# Side-chain swaps in an antibody Fv against a DUF4287 protein

The target is a DUF4287 domain-containing protein: MSFQAYLDNIQTKTGKTPADFRTLAAKKGLAGPKGLLPGIKAGDVIAWLKQDFDLGHGHSMAIVALLKGMKKEGDK

The starting binder is an antibody Fv with heavy and light variable domains: VH: QVQLVQSGAEVKKPGSSVKVSCKASGGDFSHSQIHWVRQAPGQGLEYLGYIKVSHGRTNYNEKFKGRVTITADKSTSTAYMELSSLRSEDTAVYYCARTDVGKTGYSDYYWGQGTMVTVSS VL: DVVMTQSPLSLPVTLGQPASISCRSSQSLSDLFGDADLYWFQQRPGQSPRRLIYKVSNRFSGVPDRFSGSGSGTDFTLKISRVEAEDVGVYYCMQEDFGLWTFGQGTKLEIK

Computed backbone of the complex, before any changes:
């Protein structure tokens, strides 16, 4: 499954786009334009995503990669 | 520290409903998920669905959609599972299970003691 | 959706010997990062299920180190390096997807 396919599945299941997750993560104090904020670990983001959106680990890691700027919309 | 205590055994007639309770203690009930699983005598585990307590959002196994209702009461830290239009094949032990998201992002799993529901004429 | 298939369904084992339980999924459970939401549970006779393994290979707290999990893709394995009398029971693999759980059929481990 490609990275974009993960994002598409997340959007189908949660109604949230990649842009929505960037906005929500910023509001939660988890991430900004340069990645995760100081002191924030991938596990904090995963916990938030499982808590608020019921994402499994793989889908949560996809959003972590997105927020860290390691992956973006359209990637394989 | 987390404990789940379920209501007592029930005997029901076909066509009726049953409502099983699951009282939680310890941890933060309002940020947990409560799952329901059943096990017919001598059989494996069968999943019914869950409730996300914080938002009241539910999701059900398609097999049981229309017959199962899962609810939660934050004030009493209690979740409920109601199964309607009971049949003899609904005879099973019904378990509640609680998942809490840990600091590493994985879910911890805690199980209730089970509630025997017998459906007979 | 995903079907989880365990083998064997019945596993008689001599005390002190190893045991191996297979779990196969109808679709790959591996994500882009090599992890999977694949769990193992133990149910001793007359008891509720209890947690054993999360994310394929990680033991929950209090689980003896004789239990280990492995696998990727569609193939997963639970191993017990030396079976003890208290290990008698039924073992289930479980896959989680958006909060929903899918169990394998269970494998009954017995001392022969």
């Amino acid at each position: 499954m490609s990275f974009q396919a993960y994002l598409d599945n997340i959007q189908t299941k949660t109604g949230k786009t990649p842009a929505d997750f960037r906005t929500l993560a910023a509001k939660k104090g988890l991430a900004g334009p340069k990645g995760l904020l100081p002191g924030i670990k991938a596990g904090d983001v995963i916990a938030w995503l499982k808590q608020d959106f019921d994402l499994g680990h793989g889908h949560s890691m996809a959003i972590v990669a997105l927020l860290k700027g390691m992956k973006k919309e359209g990637d394989k | 520290q987390v404990q789940l205590v379920q209501s007592g055994a029930e005997v029901k007639k076909p066509g009726s409903s049953v409502k099983v309770s699951c009282k939680a203690s310890g941890g933060d009930f309002s940020h947990s998920q409560i799952h329901w699983v059943r096990q017919a005598p001598g059989q494996g585990l069968e999943y019914l669905g869950y409730i996300k307590v914080s938002h009241g959002r539910t999701n059900y196994n398609e097999k049981f959609k229309g017959r199962v209702t899962i609810t939660a009461d934050k004030s009493t830290s209690t979740a409920y599972m109601e199964l309607s239009s009971l049949r003899s094949e609904d005879t099973a032990v019904y378990y509640c299970a609680r998942t809490d998201v840990g600091k590493t992002g994985y879910s911890d799993y805690y199980w209730g003691q089970g509630t025997m529901v017998t459906v007979s004429s | 959706d995903v079907v989880m298939t365990q083998s064997p369904l019945s596993l008689p084992v001599t005390l002190g010997q190893p045991a191996s339980i297979s779990c196969r999924s109808s679709q790959s459970l591996s994500d882009l990062f090599g992890d999977a939401d694949l769990y193992w549970f133990q149910q001793r006779p007359g008891q509720s299920p209890r947690r054993l393994i999360y994310k394929v290979s990680n033991r929950f707290s209090g689980v003896p180190d004789r239990f280990s999990g492995s696998g990727s893709g569609t193939d997963f394995t639970l191993k017990i390096s030396r079976v003890e009398a208290e290990d008698v029971g039924v073992y289930y693999c479980m896959q989680e997807d958006f909060g929903l759980w899918t169990f394998g059929q269970g494998t009954k481990l017995e001392i022969k």

Every structure and binding outcome here is a computed prediction, and none comes from an assay. Numbering runs sequentially along each chain. Binder residues are always marked heavy or light, and unmarked residues belong to the target.

The site centers on a target loop, D54 to G56, between two helices. The heavy chain faces the acidic D54 and the preceding helix, which carries A47, K50 and Q51. The light chain covers the helix beginning at H57 and a patch around F3 and Y6. Each mutant is compared with the parent, meaning the best design so far.

## The heavy chain around K50 and Q51

Heavy K52, in CDR-H2, rests against Q51 and hydrogen bonds to its backbone. With the swap heavy K52R, the modelled interaction gets stronger, and this mutant becomes the parent. Arginine still lies against Q51, but bonds to the K50 backbone and forms a salt bridge with D54. Its broad guanidinium group probably spans partners that lysine cannot reach together.

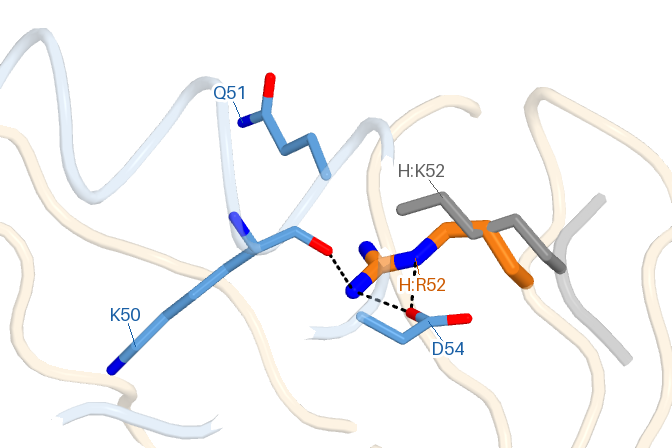
Heavy K52R is shown with the old side chain in gray, the new one in orange, and target K50, Q51 and D54 in blue. In every panel, a dashed line is a polar contact in that particular model; the discussion ignores those that don't recur across predictions.

Heavy G105P replaces a CDR-H3 glycine whose backbone hydrogen bonds to K50. Predicted binding is reduced. Proline loses that bond and only grazes H57, perhaps because its ring restricts the shape of the loop.

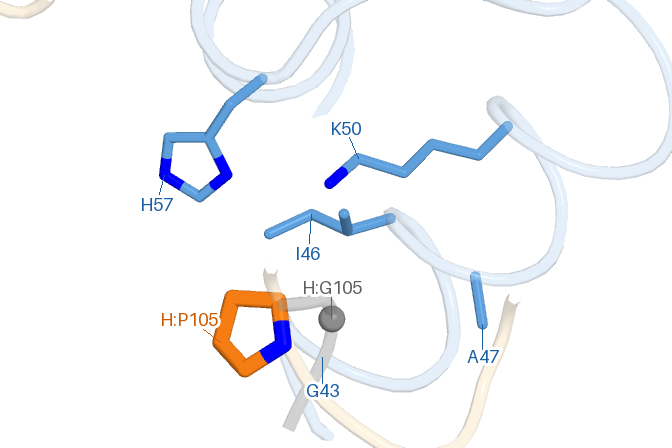
Heavy G105P is shown with target G43, I46, A47, K50 and H57.

The next mutant pairs heavy R52S, at the arginine bridging to D54, with heavy G105R, at the glycine bonded to K50. It is a poorer predicted binder. Serine offers D54 a hydrogen bond in place of the salt bridge, and the new arginine hardly reaches K50. Either loss could be responsible.

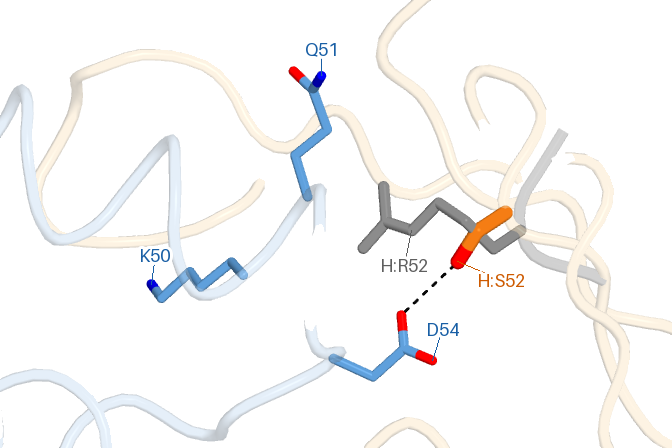
Heavy R52S appears beside target K50, Q51 and D54.

Heavy G105H, on its own, puts an aromatic ring at the same K50 contact. The swap is predicted to weaken binding. Histidine settles against H57, but the backbone bond to K50 disappears, and heavy Y106 and light D37 lose their packing with H57. Taken together, the variants suggest that this position needs glycine's small size or flexibility.

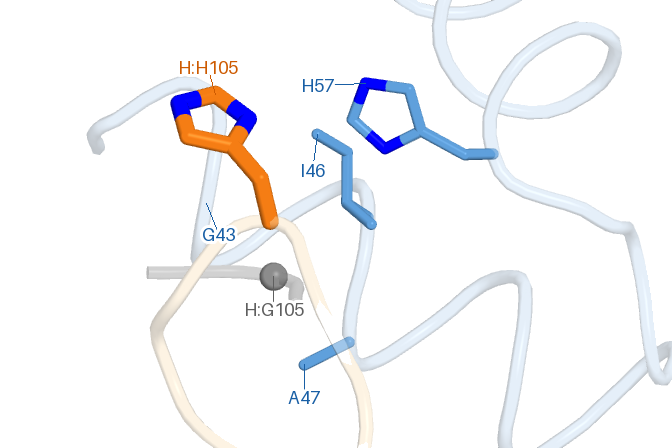
Heavy G105H is drawn with target G43, I46, A47 and H57.

## Both chains along D54 to H57

Light D37, in CDR-L1, lies against G56 and H57 and hydrogen bonds to the H57 backbone. Light D37T is expected to reduce affinity. Threonine still touches H57 but loses the bond, and light D31 slips away from Y6 and G58. Aspartate may suit this spot because the start of a helix exposes backbone NH groups that favor a negative charge.

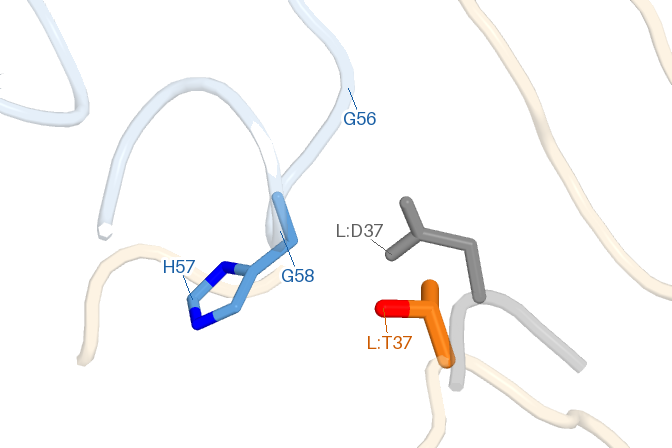
Light D37T is shown with target G56, H57 and G58.

Heavy Y50F removes a hydroxyl that bonds to D54, while light D37N neutralizes the aspartate at the H57 backbone. Together they make the modelled interaction much weaker. No reliable binding arrangement emerges, so contacts cannot explain the result.

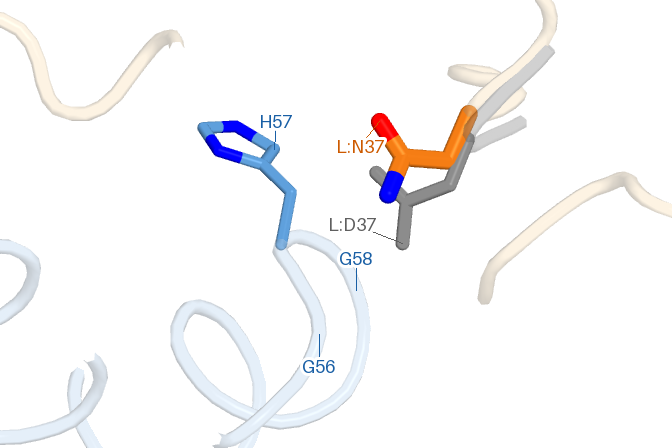
Light D37N, from the mutant with heavy Y50F, appears with target G56, H57 and G58.

Light D37N is next paired with heavy H55G, which removes a CDR-H2 side chain that only brushes Q51 and D52. Predicted binding is greatly reduced, and the placement of the Fv is again uncertain. Suspicion falls on the shared light D37N, although it is never tested alone.

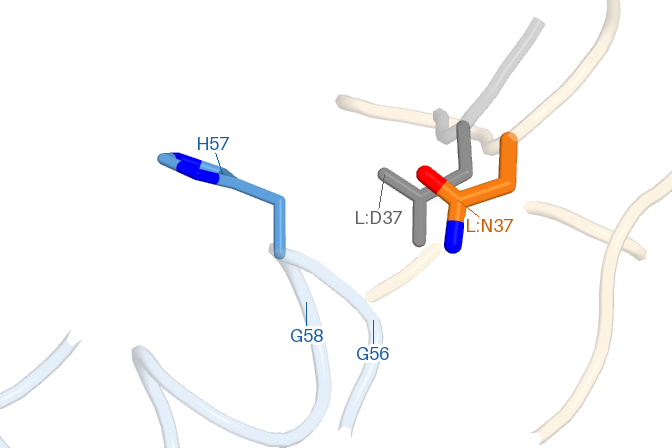
Light D37N, from the mutant with heavy H55G, appears with target G56, H57 and G58.

Heavy Q33R changes a CDR-H1 glutamine that hydrogen bonds to D54. The mutant is a better predicted binder and becomes the parent. The new arginine forms a salt bridge with D54, lies against Q51 and bonds to the backbones of K50 and Q51. Heavy R52 gives up its own bridge and moves to the D52 backbone. The gain probably reflects this wider network, with the arginines sharing the exposed carbonyls at the end of the helix.

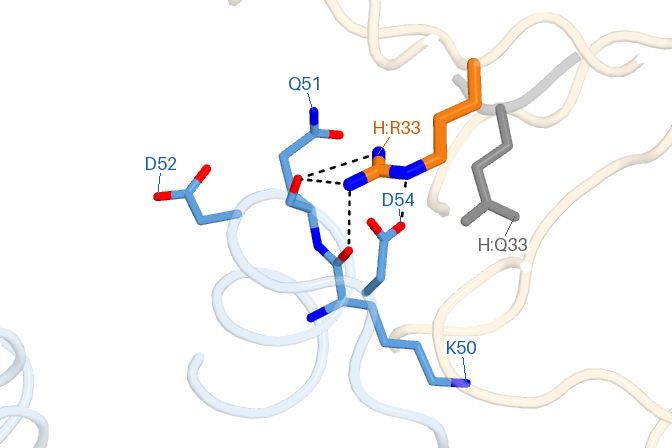
Heavy Q33R is drawn with target K50, Q51, D52 and D54.

Heavy Y50F returns at the tyrosine bonded to D54, now with light D97Q, at a CDR-L3 residue that skims K13 and H59. The modelled interaction gets weaker. Phenylalanine stays against D54 but cannot hydrogen bond, and the glutamine finds no lasting contact. The missing hydroxyl is a plausible cause, though neither swap is isolated.

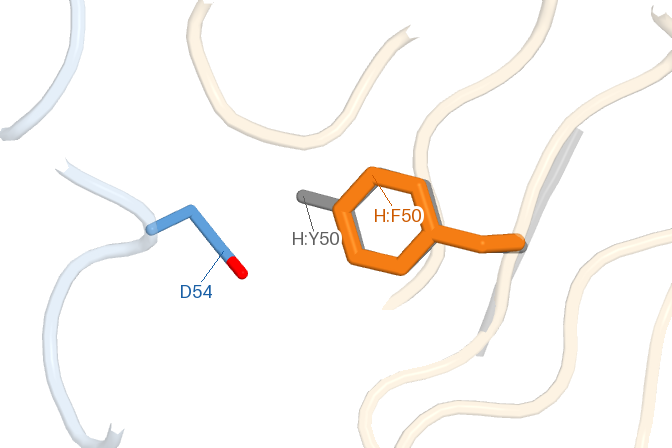
Heavy Y50F is shown beside target D54.

Light D37F puts a large hydrophobic ring where aspartate touches G56 and bonds to the H57 backbone. This is expected to reduce affinity sharply. The complex cannot be modelled with confidence, but a bulky group unable to accept that bond seems ill suited to the start of the helix.

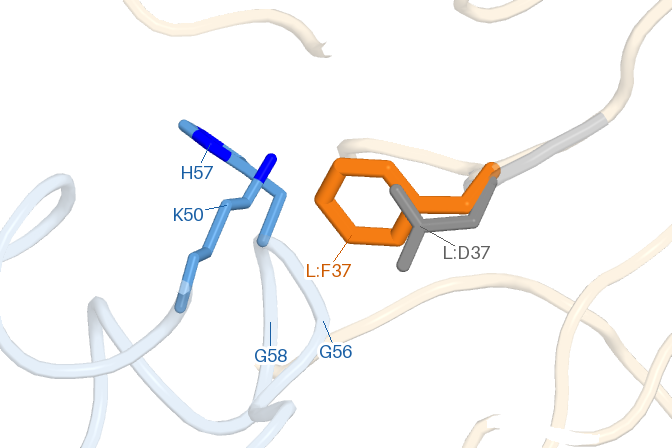
Light D37F is laid onto the parent's pose, with target K50, G56, H57 and G58.

## The flanking helices and the loop between them

Heavy T104S trims a residue at the fringe of G43 and I46, and light L32M changes a leucine that nestles against F3 and Y6. Predicted binding is improved, and both swaps pass into the parent. Serine remains marginal, while methionine keeps leucine's packing and its backbone bond to Y6. A flexible chain might fit the aromatic rings better, but the unchanged contacts do not explain the gain.

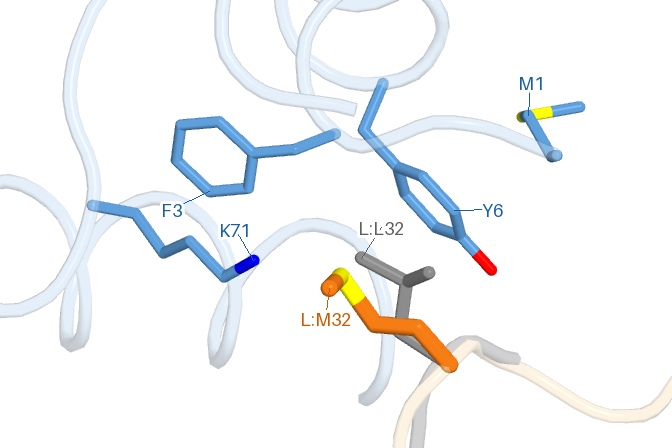
Light L32M appears with target M1, F3, Y6 and K71.

Heavy V101N places a polar group where valine sits against A47, K50 and Q51, and light D37E lengthens the acid at G56 and H57. The pair is predicted to weaken binding. Asparagine makes only glancing contact, and heavy R33 loses its bonds to the target backbone. Glutamate keeps the H57 bond but leaves G56. Poorer fit at either position could account for the result.

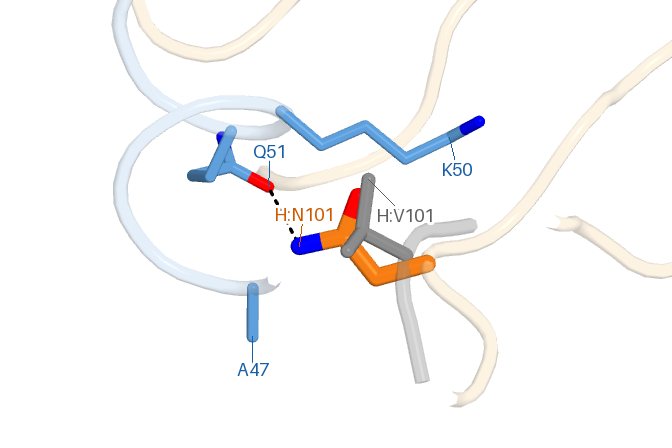
Heavy V101N is drawn with target A47, K50 and Q51.

Heavy H31R changes a residue whose backbone bonds to Q51, and light D35G removes a side chain that touches and hydrogen bonds to H57. The mutant is a far better predicted binder and becomes the parent. Arginine keeps the backbone bond and adds packing against Q51. Glycine scarcely meets H57, which now bonds to light D31. The added packing may help, as may less crowding among the CDR-L1 acids, but their shares cannot be separated.

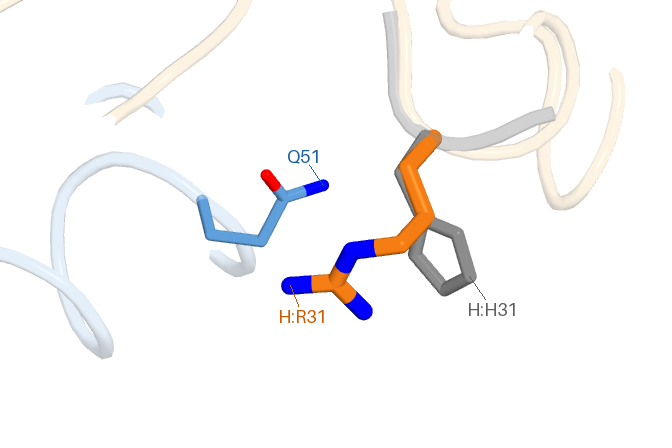
Heavy H31R is shown beside target Q51.

Light D31N neutralizes the aspartate that touches Y6 and bonds to H57 and the G58 backbone. It comes with light F98D, which replaces a ring lying against K13, L55 and H59. The modelled interaction gets much weaker, leaving no dependable structure to inspect. Burying a charge beside L55 could be costly, and so could disturbing the bonds around H57.

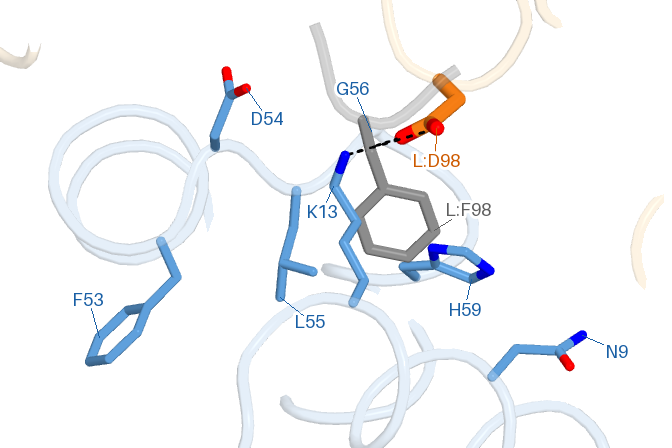
Light F98D appears with target residues including K13, L55 and H59.

Heavy V101W enlarges the valine seated on A47, K50 and Q51. Predicted binding is greatly reduced. Tryptophan keeps only the K50 contact, and heavy R33 and heavy R52 lose their existing bonds to the target backbone, although other polar contacts form. Along with the asparagine mutant, this suggests that a compact nonpolar residue best accommodates the neighboring arginines.

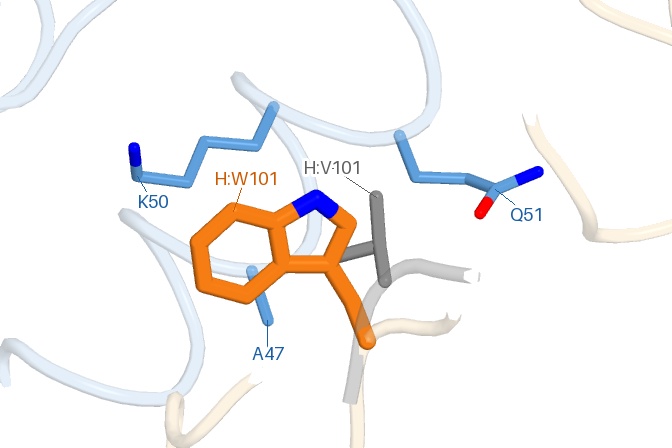
Heavy V101W is drawn with target A47, K50 and Q51.

Light D31S shortens the residue contacting Y6, H57 and G58, while light G99N adds a side chain where glycine just reaches D54. The combination is expected to reduce affinity. Asparagine touches and hydrogen bonds to D54, but serine retains little contact with the target. The new bond apparently fails to offset that loss, or replacing glycine carries its own cost.

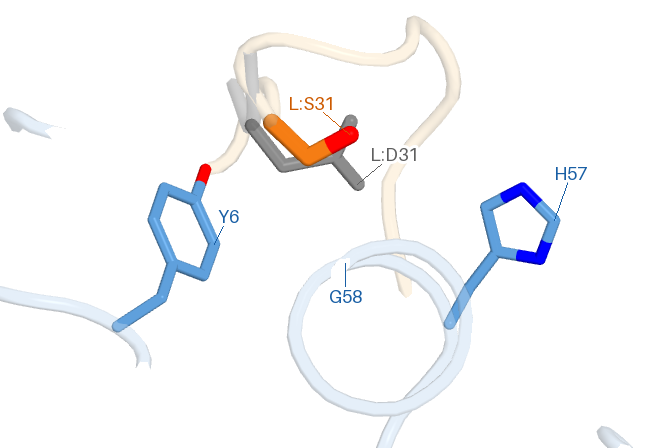
Light D31S is shown with target Y6, H57 and G58.

## The whole interface

The best design carries heavy H31R, Q33R, K52R and T104S together with light L32M and D35G. It is a far better predicted binder than the start, and its interface is modelled with confidence.

Its sequence is: VH: QVQLVQSGAEVKKPGSSVKVSCKASGGDFSRSRIHWVRQAPGQGLEYLGYIRVSHGRTNYNEKFKGRVTITADKSTSTAYMELSSLRSEDTAVYYCARTDVGKSGYSDYYWGQGTMVTVSS VL: DVVMTQSPLSLPVTLGQPASISCRSSQSLSDMFGGADLYWFQQRPGQSPRRLIYKVSNRFSGVPDRFSGSGSGTDFTLKISRVEAEDVGVYYCMQEDFGLWTFGQGTKLEIK

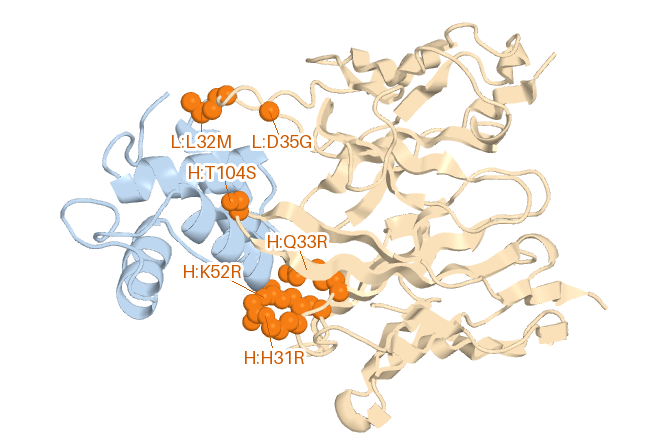
The final complex shows the target in pale blue and the binder in pale orange, with side chains that differ from the start as orange spheres.

On the heavy chain, the predictions favor arginines at positions 33 and 52 to engage D54 and the backbone from K50 to D52. They also favor a compact valine at heavy 101, glycine at heavy 105 and probably the tyrosine hydroxyl at heavy 50. In the best design, target K50 additionally bonds to heavy S107 and pairs with light E96.

On the light chain, the favored pattern is aspartate at position 37, and probably at 31, around the helix start at H57 and G58. Hydrophobic light M32, F33 and F98 cover the surfaces around Y6, M61 and L55, respectively. Glycine at light 35 is supported only together with arginine at heavy 31, and methionine at light 32 only with serine at heavy 104.

The predictions argue against replacing light D37 or heavy G105, and against bulk at heavy 101. Less certainly, because the swaps come in pairs, they disfavor a polar residue at heavy 101 and an acid in place of light F98.